Researcher: The target is the UPF0122 protein GXY50_07440 from a Syntrophomonadaceae bacterium, with this sequence: MLEKLDKLVILFDFYGPLLTERQKQVFELHYEADLGLSEVAQQMAITRQGVFDLLKRTEQALERYEEKLMLVHRFQEDRKKIEEAYLILSRPDHNNTDLIAQAADRLAQVLNTDSIPKGVDGNGF

The starting binder is a nanobody of 123 residues: QVQLVESGGGLVQAGGSLRLSCAASGATSSLRAVTWFRQAPGKEREFVAAVLLSTGATTYLPSVKGRFTISRDNAKNTVYLQMSSLKPEDTAVYYCGGIVVDDNGDGPGKEYWGQGTQVTVSS

A model of the two together, with the target as the first chain:
Amino acid sequence: MLEKLDKLVILFDFYGPLLTERQKQVFELHYEADLGLSEVAQQMAITRQGVFDLLKRTEQALERYEEKLMLVHRFQEDRKKIEEAYLILSRPDHNNTDLIAQAADRLAQVLNTDSIPKGVDGNGF
Amino acid sequence: QVQLVESGGGLVQAGGSLRLSCAASGATSSLRAVTWFRQAPGKEREFVAAVLLSTGATTYLPSVKGRFTISRDNAKNTVYLQMSSLKPEDTAVYYCGGIVVDDNGDGPGKEYWGQGTQVTVSS
């Protein structure tokens, strides 16, 4: 599925530095350069089965890092809240004060408004 | 083998600040991430924050994001947790953890843990 591929690419963006050089190489050739397993095997001088096994181990390693660190999950949650606020503010009836409050709430959760600097208020911007 | 030692805990009034330290020693070149957890009496251990040492990427428990900041001093092999705007619900024993690379490329290797440092926030 394209959604699974998108998640693997995001995992690699965060956790790629923790992979072995061979794991980085196989991931980049297959998922980023769009090479098939046989093409990757030729470039890495290993068997096609070796490429498949190395990709599987690489994907599993990325998933195990996410299980421990949740960096991708947190990133996706923040992006979701930003998108929801954008959609609310893009509506034809965006002047509704309840909808404005809902959009502000989503953005506050991303920004952690419990930490909004005390010298800033909504009246004096 | 990696050893982790927390320090900097103590008693502070609500609204106050503390800075916790997690000092790493031993085979620290294999250390790839440092995490902070906390555990209040009668509750499960709760993730607080983490940093990837290779990129500096951080993540935080939502209830502490913006109040807590993780930072590091690579020369001292030390990661800090700066805690501000402290609340009574932040009262817990805080632990740092270390994640090393698995030589086989199977993901996170052995995890190492410190002894914990007590943080008490009075109302």
């Amino acid at each position: 599925m394209l959604e699974k591929l998108d998640k693997l690419v995001i995992l690699f963006d965060f956790y790629g530095p923790l992979l072995t050089e061979r794991q980085k190489q196989v991931f980049e050739l297959h998922y980023e350069a769009d090479l098939g397993l046989s093409e990757v095997a030729q470039q890495m001088a290993i068997t096609r089965q070796g490429v498949f096994d190395l990709l599987k181990r690489t994907e599993q390693a990325l998933e195990r890092y996410e299980e421990k660190l949740m960096l991708v999950h947190r990133f996706q949650e923040d992006r979701k809240k930003i998108e929801e606020a954008y959609l609310i503010l893009s509506r034809p009836d965006h002047n509704n004060t309840d909808l404005i409050a809902q959009a502000a709430d989503r953005l506050a959760q991303v920004l952690n408004t419990d930490s909004i600097p005390k010298g800033v208020d909504g009246n004096g911007f | 083998q990696v050893q982790l030692v927390e320090s900097g805990g103590g008693l502070v009034q609500a609204g106050g600040s503390l800075r916790l330290s997690c000092a790493a020693s031993g085979a620290t070149s294999s250390l790839r991430a440092v995490t902070w957890f906390r555990q209040a009496p009668g509750k499960e251990r709760e993730f607080v924050a983490a940093v990837l040492l290779s990129t500096g990427a951080t993540t935080y428990l939502p209830s502490v994001k913006g109040r807590f900041t993780i930072s590091r001093d690579n020369a001292k092999n030390t990661v800090y947790l700066q805690m501000s705007s402290l609340k009574p619900e932040d009262t817990a024993v805080y632990y740092c953890g270390g994640i090393v690379v698995d030589d086989n490329g199977d993901g996170p290797g052995k995890e190492y843990w410190g002894q914990g440092t007590q943080v008490t926030v009075s109302s």

What is the site like?

Modeller: It is largely helical, with nonpolar target residues such as L18, L69 and L71 alongside basic ones such as R64 and K68. Numbering runs sequentially along each chain, not by an antibody scheme. Every structure and binding verdict here comes from a prediction of the interface, not a measurement.

Researcher: Binder G107, in CDR3, hydrogen-bonds through its backbone to target Y65. Judge G107P: does binding drop?

Modeller: Yes, predicted binding drops, and no reliable pose emerges. Proline restricts the backbone and removes its amide hydrogen, and either could upset this loop.

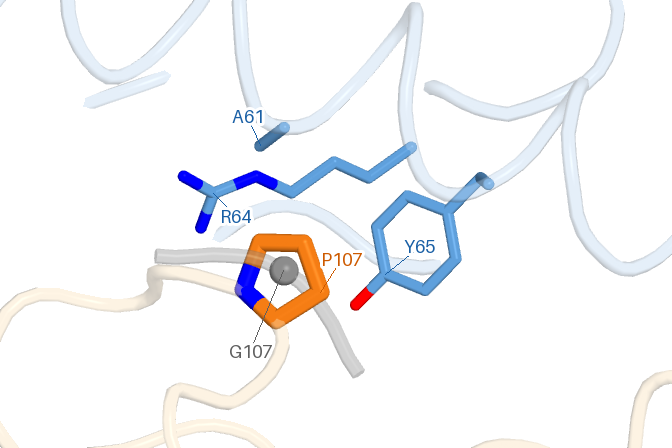
G107P is shown with the old residue in gray, the new one in orange and target A61, R64 and Y65 in blue. Only one of the repeated predictions is pictured each time, with dashes for its possible hydrogen bonds; a bond that most other predictions lack is treated as absent in the text.

Researcher: In the binder, L52 of CDR2 rests on target L18 and L71, and P108 of CDR3 on target R64, Y65 and K68. Verdict on L52F with P108K?

Modeller: Strongly detrimental in the prediction, with the binder's placement uncertain. Phenylalanine may crowd the leucines, or lysine may be repelled by its basic neighbours, but the effects cannot be separated.

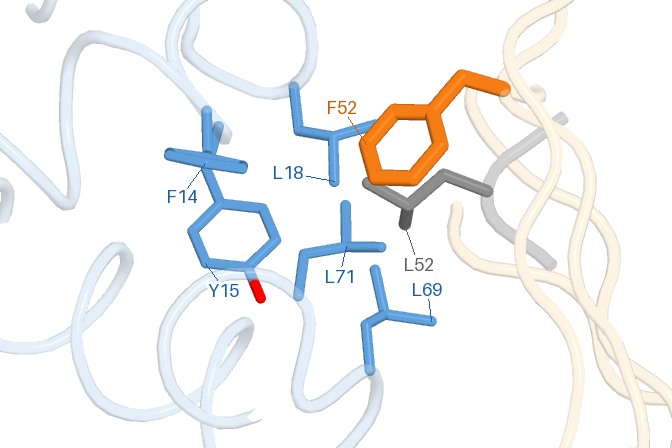
L52F is shown with target F14, Y15, L18, L69 and L71.

Researcher: Binder I99, in CDR3, lies against target K68. What is the net effect of I99Y?

Modeller: A large net loss in predicted binding. There is no dependable pose to inspect, though the aromatic ring may be too bulky here.

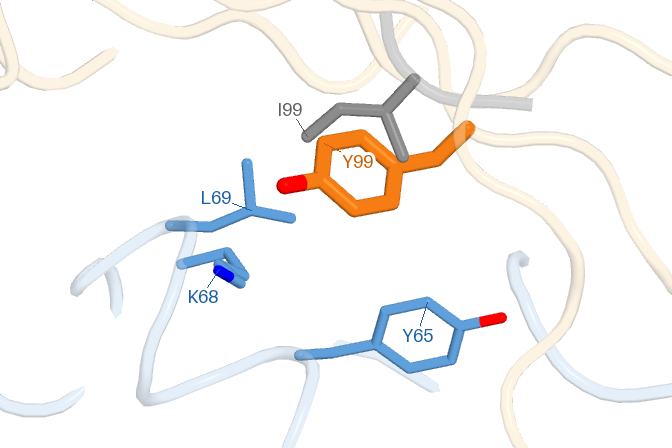
I99Y is shown with target Y65, K68 and L69.

Researcher: Binder T59, in CDR2, touches target L71, while the backbone of N104, in CDR3, hydrogen-bonds to target R57. Following T59V and N104H, how does the design compare with the start?

Modeller: It is predicted to bind worse, without a settled pose. Losing the threonine hydroxyl or changing the loop's preferred shape could each be responsible.

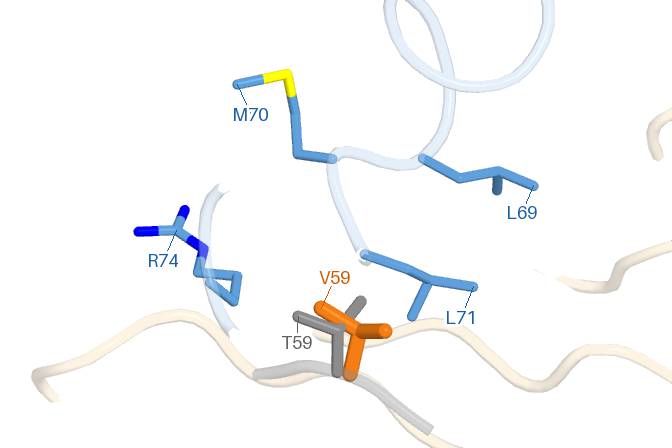
T59V is laid onto the earlier pose, with target L69, M70, L71 and R74.

Researcher: Binder I99 contacts target K68, and V101, also in CDR3, only grazes target L18 and Y65. Judge I99W with V101I: does binding drop?

Modeller: Yes, it is expected to drop, and the pose is unclear. Another aromatic at 99 fares poorly, which suggests limited room, although V101I may contribute.

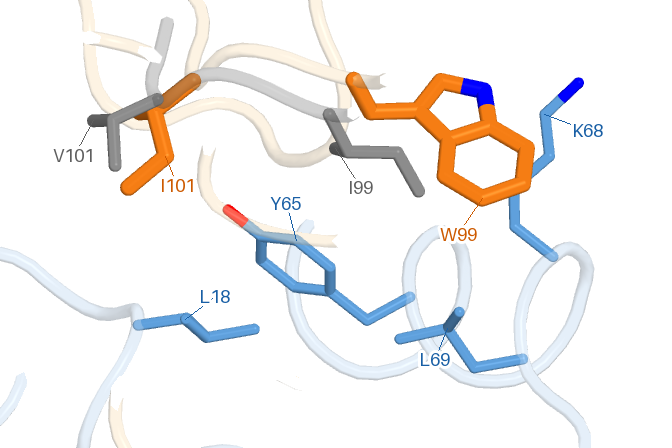
I99W and V101I are shown with target L18, Y65, K68 and L69.

Researcher: Binder D106, in CDR3, makes a salt bridge with target R57 and a backbone hydrogen bond to R64. Verdict on D106I together with V101I, at that light contact with target L18 and Y65?

Modeller: Highly detrimental, as modelled, with no trustworthy pose. Removing an acid from among arginines is a plausible cause, but this pair does not isolate it.

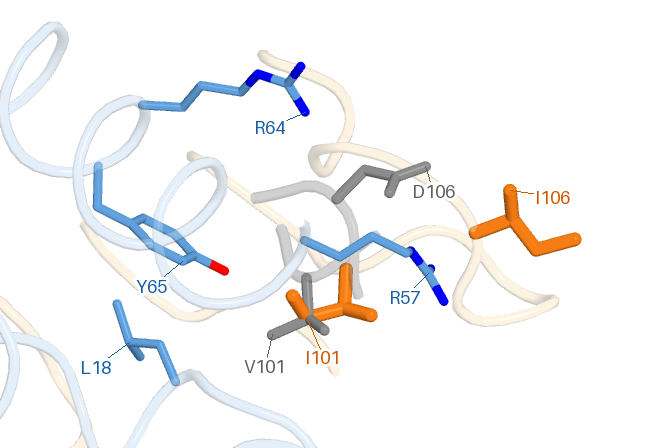
D106I and V101I are laid onto the earlier pose, with target L18, R57, R64 and Y65.

Researcher: What is the net effect of D106L alone, replacing the binder's charged partner for target R57?

Modeller: A net loss in computed binding. The new contacts are uncertain, but leucine cannot form a salt bridge, so the aspartate's charge probably matters.

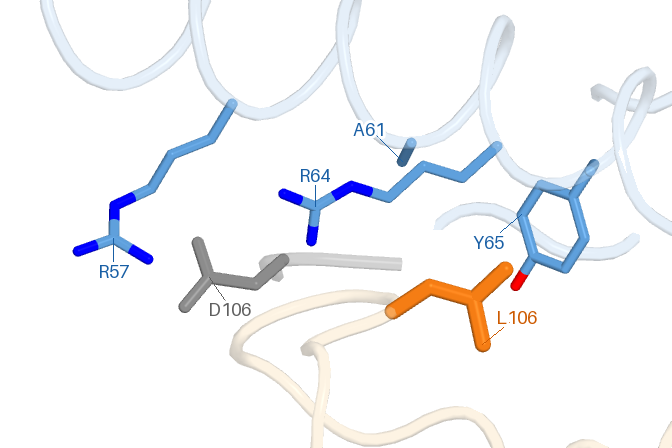
D106L is shown with target R57, A61, R64 and Y65.

Researcher: Following D106W, at the same contact with target R57 and R64, how does the binder compare with the start?

Modeller: It is predicted to bind far worse and finds no convincing pose. A large ring apparently cannot stand in for a small acid. The starting design remains the current lead.

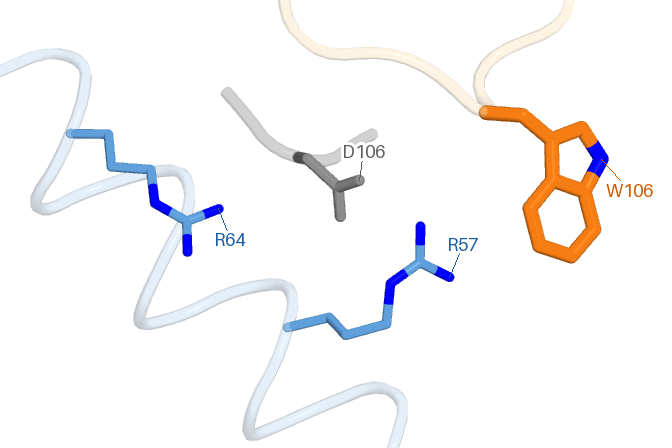
D106W is laid onto the earlier pose, with target R57 and R64.

Researcher: Binder G105, in CDR3, makes a backbone hydrogen bond to target Q23. Judge G105Y: does binding drop?

Modeller: No, predicted binding climbs, and this becomes the current lead. The tyrosine only brushes target T20, but the pose shifts: binder I99 now meets target Y65, V101 meets L18, and D103 meets T20. Binder N104 and D106 give up their bonds to target R57, and D106 its bond to R64. The gain probably comes from this reseating more than from the ring's own contact.

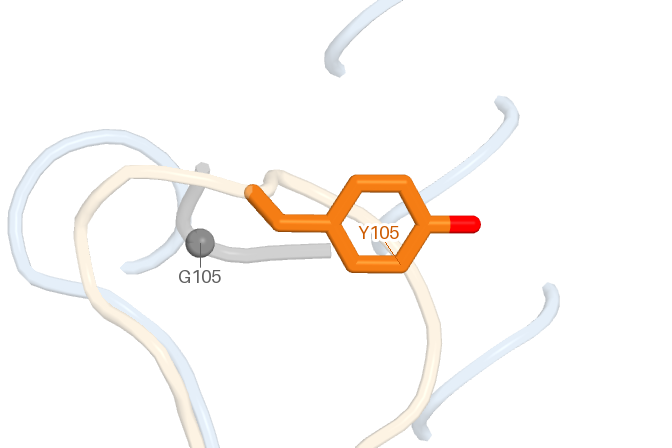
G105Y is shown with the old binder laid onto the new pose.

Researcher: Binder I99 now sits against target Y65 and L69. Verdict on I99L?

Modeller: Detrimental, by prediction. Leucine touches target L18 and Y65 instead. Binder D103 leaves target T20, binder E111 loses its salt bridge to target R64, and binder K65 nears the like-charged target R74. Isoleucine's branching may fit this spot better.

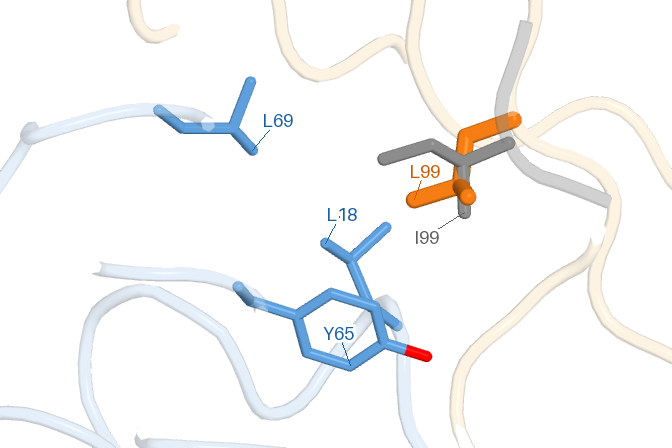
I99L is shown with target L18, Y65 and L69.

Researcher: Binder R32, in CDR1, hydrogen-bonds to the backbone of target P17 and leans on L18. What is the net effect of R32D?

Modeller: A large net loss in modelled binding, leaving the pose unresolved. A negative charge may be unwelcome beside a backbone carbonyl and nonpolar side chains.

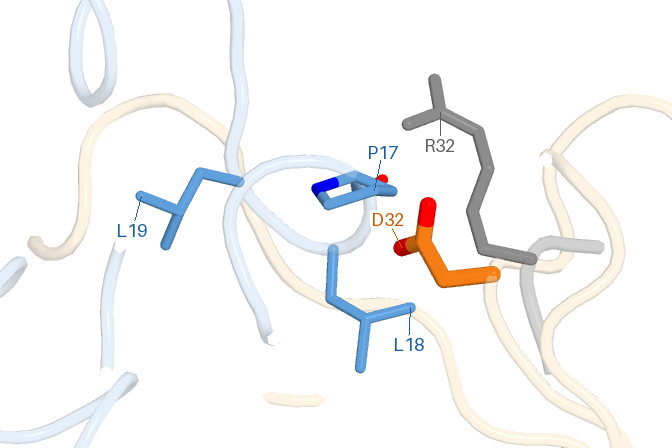
R32D is laid onto the earlier pose, with target P17, L18 and L19.

Researcher: Binder L52 still contacts target L18 and L71. Following L52I, how does the design compare with the current lead?

Modeller: It is predicted to bind better, so L52I is carried forward with G105Y. Isoleucine lies against target P17 and L71, perhaps a better fit for its shape. The contacts explain little, though: the links to target T20 and R64 lost with I99L go here too, and binder R32 approaches the positive target K24.

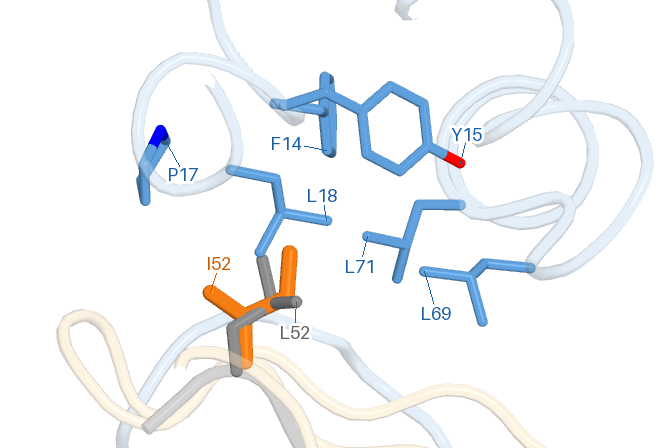
L52I is shown with target F14, Y15, P17, L18, L69 and L71.

Researcher: Binder S54, in CDR2, skims target P17. Binder D106 now forms a salt bridge with target R22, hydrogen-bonds to T20 and, through its backbone, to Q23, and touches L54. Judge S54I with D106Y: does binding drop?

Modeller: Yes, it drops sharply in the prediction. Binder I54 settles on target P17, but Y106 merely grazes target R57. Binder A33 and F47 gain contacts, while I52 leaves target P17, and binder T59 and Y60 lose hydrogen bonds to target R74. Losing the aspartate's polar network is the likeliest cause, though S54I is not tested alone.

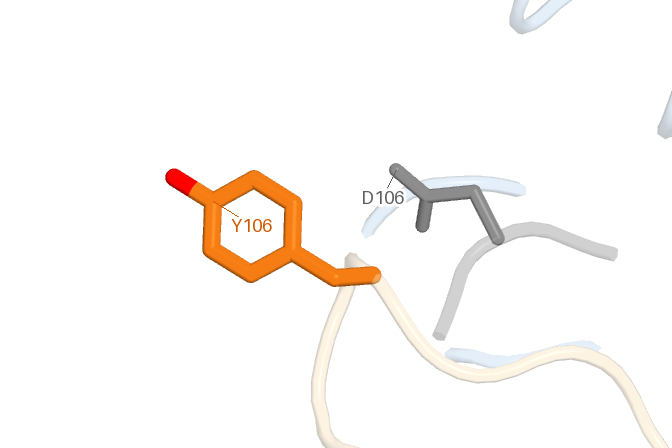
D106Y is shown with the old binder laid onto the new pose.

Researcher: Binder R32 contacts target P17 and L18 and lies near K24, while binder A57, in CDR2, has no consistent partner. Verdict on R32N with A57I?

Modeller: Beneficial, as computed, and both mutations join the current lead. Binder I57 reaches target L71, and N32 hardly touches L18. The pose shifts, bringing binder A33 onto target L18 and L69 and letting binder T35 hydrogen-bond to the backbone of target K68. Binder I52 leaves target P17, and T59 and Y60 lose their bonds to target R74. Added nonpolar contact, relief of charge repulsion or both could explain the gain.

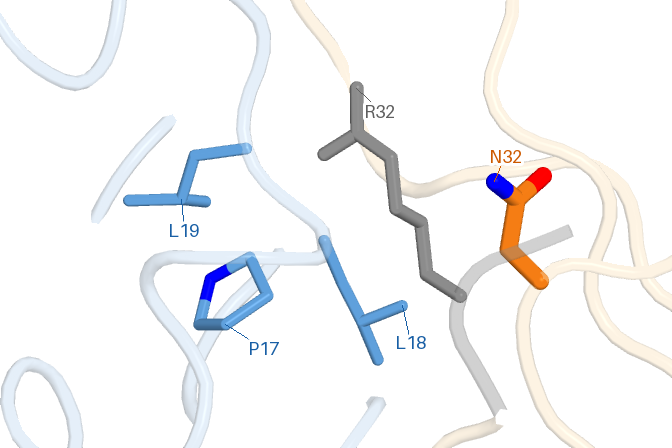
R32N is shown with target P17, L18 and L19.

Researcher: Binder E111, in CDR3, forms salt bridges with target R64 and K68. What is the net effect of E111W?

Modeller: A large net loss in expected binding. Tryptophan still lies on target K68 but cannot pair with either charge, which is probably the main cost. Binder N32, F47 and I52 pick up contacts, while those just gained by A33 and T35 disappear.

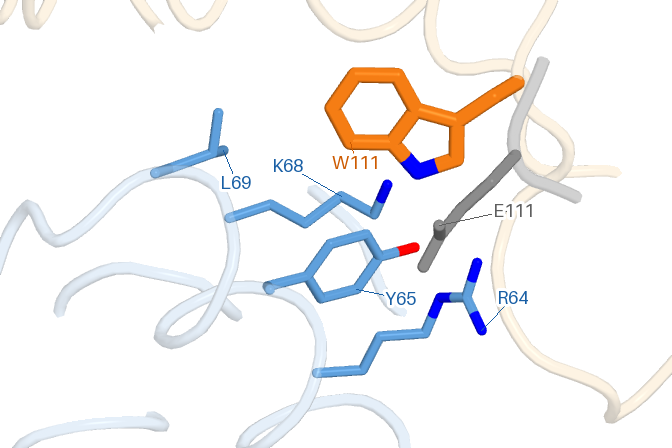
E111W is shown with target R64, Y65, K68 and L69.

Researcher: In CDR3, V101 rests on target L18, and D103 touches target T20 and hydrogen-bonds to the backbone of E21. Following V101W and D103Q, how does the binder compare with the current lead?

Modeller: It is predicted to bind far worse. Binder W101 lies on target T20 instead, Q103 scarcely reaches that residue, and binder A33 loses target L18. The ring may be too large for valine's place, though either mutation could contribute.

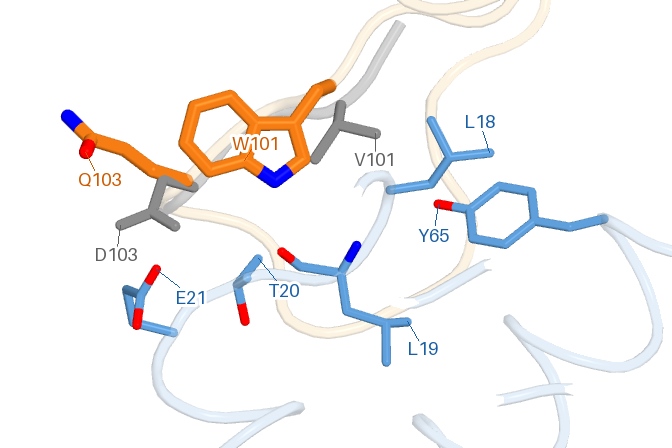
V101W and D103Q are shown with target L18, L19, T20, E21 and Y65.

Researcher: Binder A33, in CDR1, nestles against target L18 and L69, and binder V101 also touches L18. Judge A33N with V101Y: does binding drop?

Modeller: Yes, predicted binding falls steeply, and no pose can be trusted. Both mutations put larger, more polar groups against leucines, which plausibly spoils a close fit.

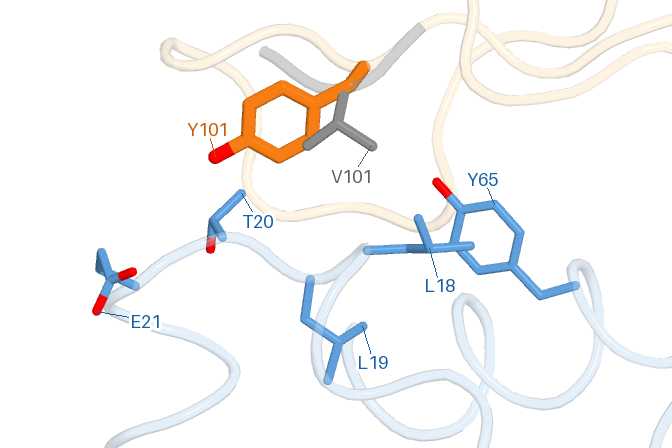
V101Y is shown with target L18, L19, T20, E21 and Y65.

Researcher: Verdict on D103V alone, replacing the binder aspartate that contacts target T20 and the E21 backbone?

Modeller: About neutral in the prediction, so the current lead stays. Valine only skims target T20, binder I52 loses target L18, and binder K65 loses its salt bridge with target D78. The aspartate's contacts seem dispensable.

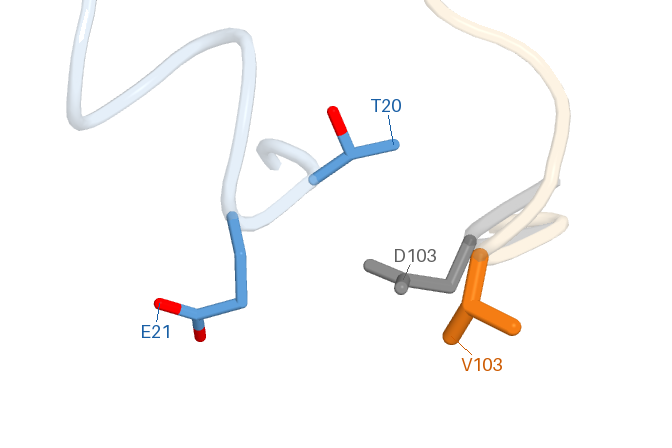
D103V is shown with target T20 and E21.

Researcher: Which design comes out best overall?

Modeller: The one carrying R32N, L52I, A57I and G105Y. It has a confidently modelled interface and is predicted to bind far better than the start. Its sequence is: QVQLVESGGGLVQAGGSLRLSCAASGATSSLNAVTWFRQAPGKEREFVAAVILSTGITTYLPSVKGRFTISRDNAKNTVYLQMSSLKPEDTAVYYCGGIVVDDNYDGPGKEYWGQGTQVTVSS

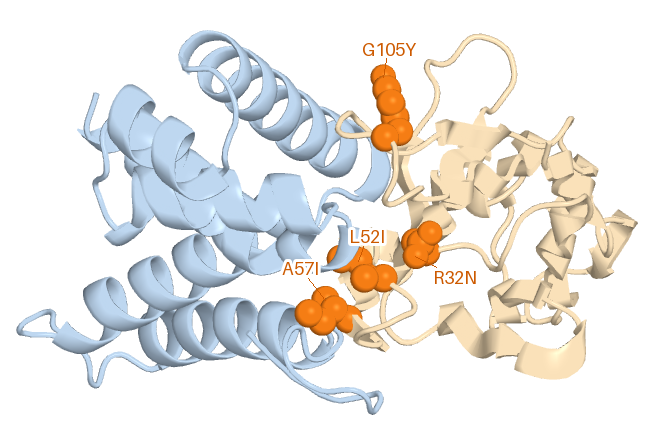
The whole final complex is shown with the target in pale blue, the binder in pale orange and the side chains that differ from the start as orange spheres.

Researcher: What does this target want from a binder?

Modeller: The predictions favor compact nonpolar side chains over target L18, Y65, L69 and L71: alanine at binder position 33, isoleucine at 52, 57 and 99, and valine at 101. The evidence for 33, 57 and 101 comes only from paired mutations. Binder T35 and framework F37, F47 and W113 add contacts along target K68 to M70.

They also favor acids facing the target's basic residues, with binder D106 at target R22 and binder E111 at target R64 and K68. Tyrosine at binder 105 is favored, apparently through the pose it encourages, while 103 tolerates valine.

The predictions argue against trading the acids at binder 106 and 111 for hydrophobic residues, and against aspartate at 32, proline at 107 and leucine at 99. Aromatic rings at 52, 99 and 101 also look best avoided, although only at 99 is one tested alone.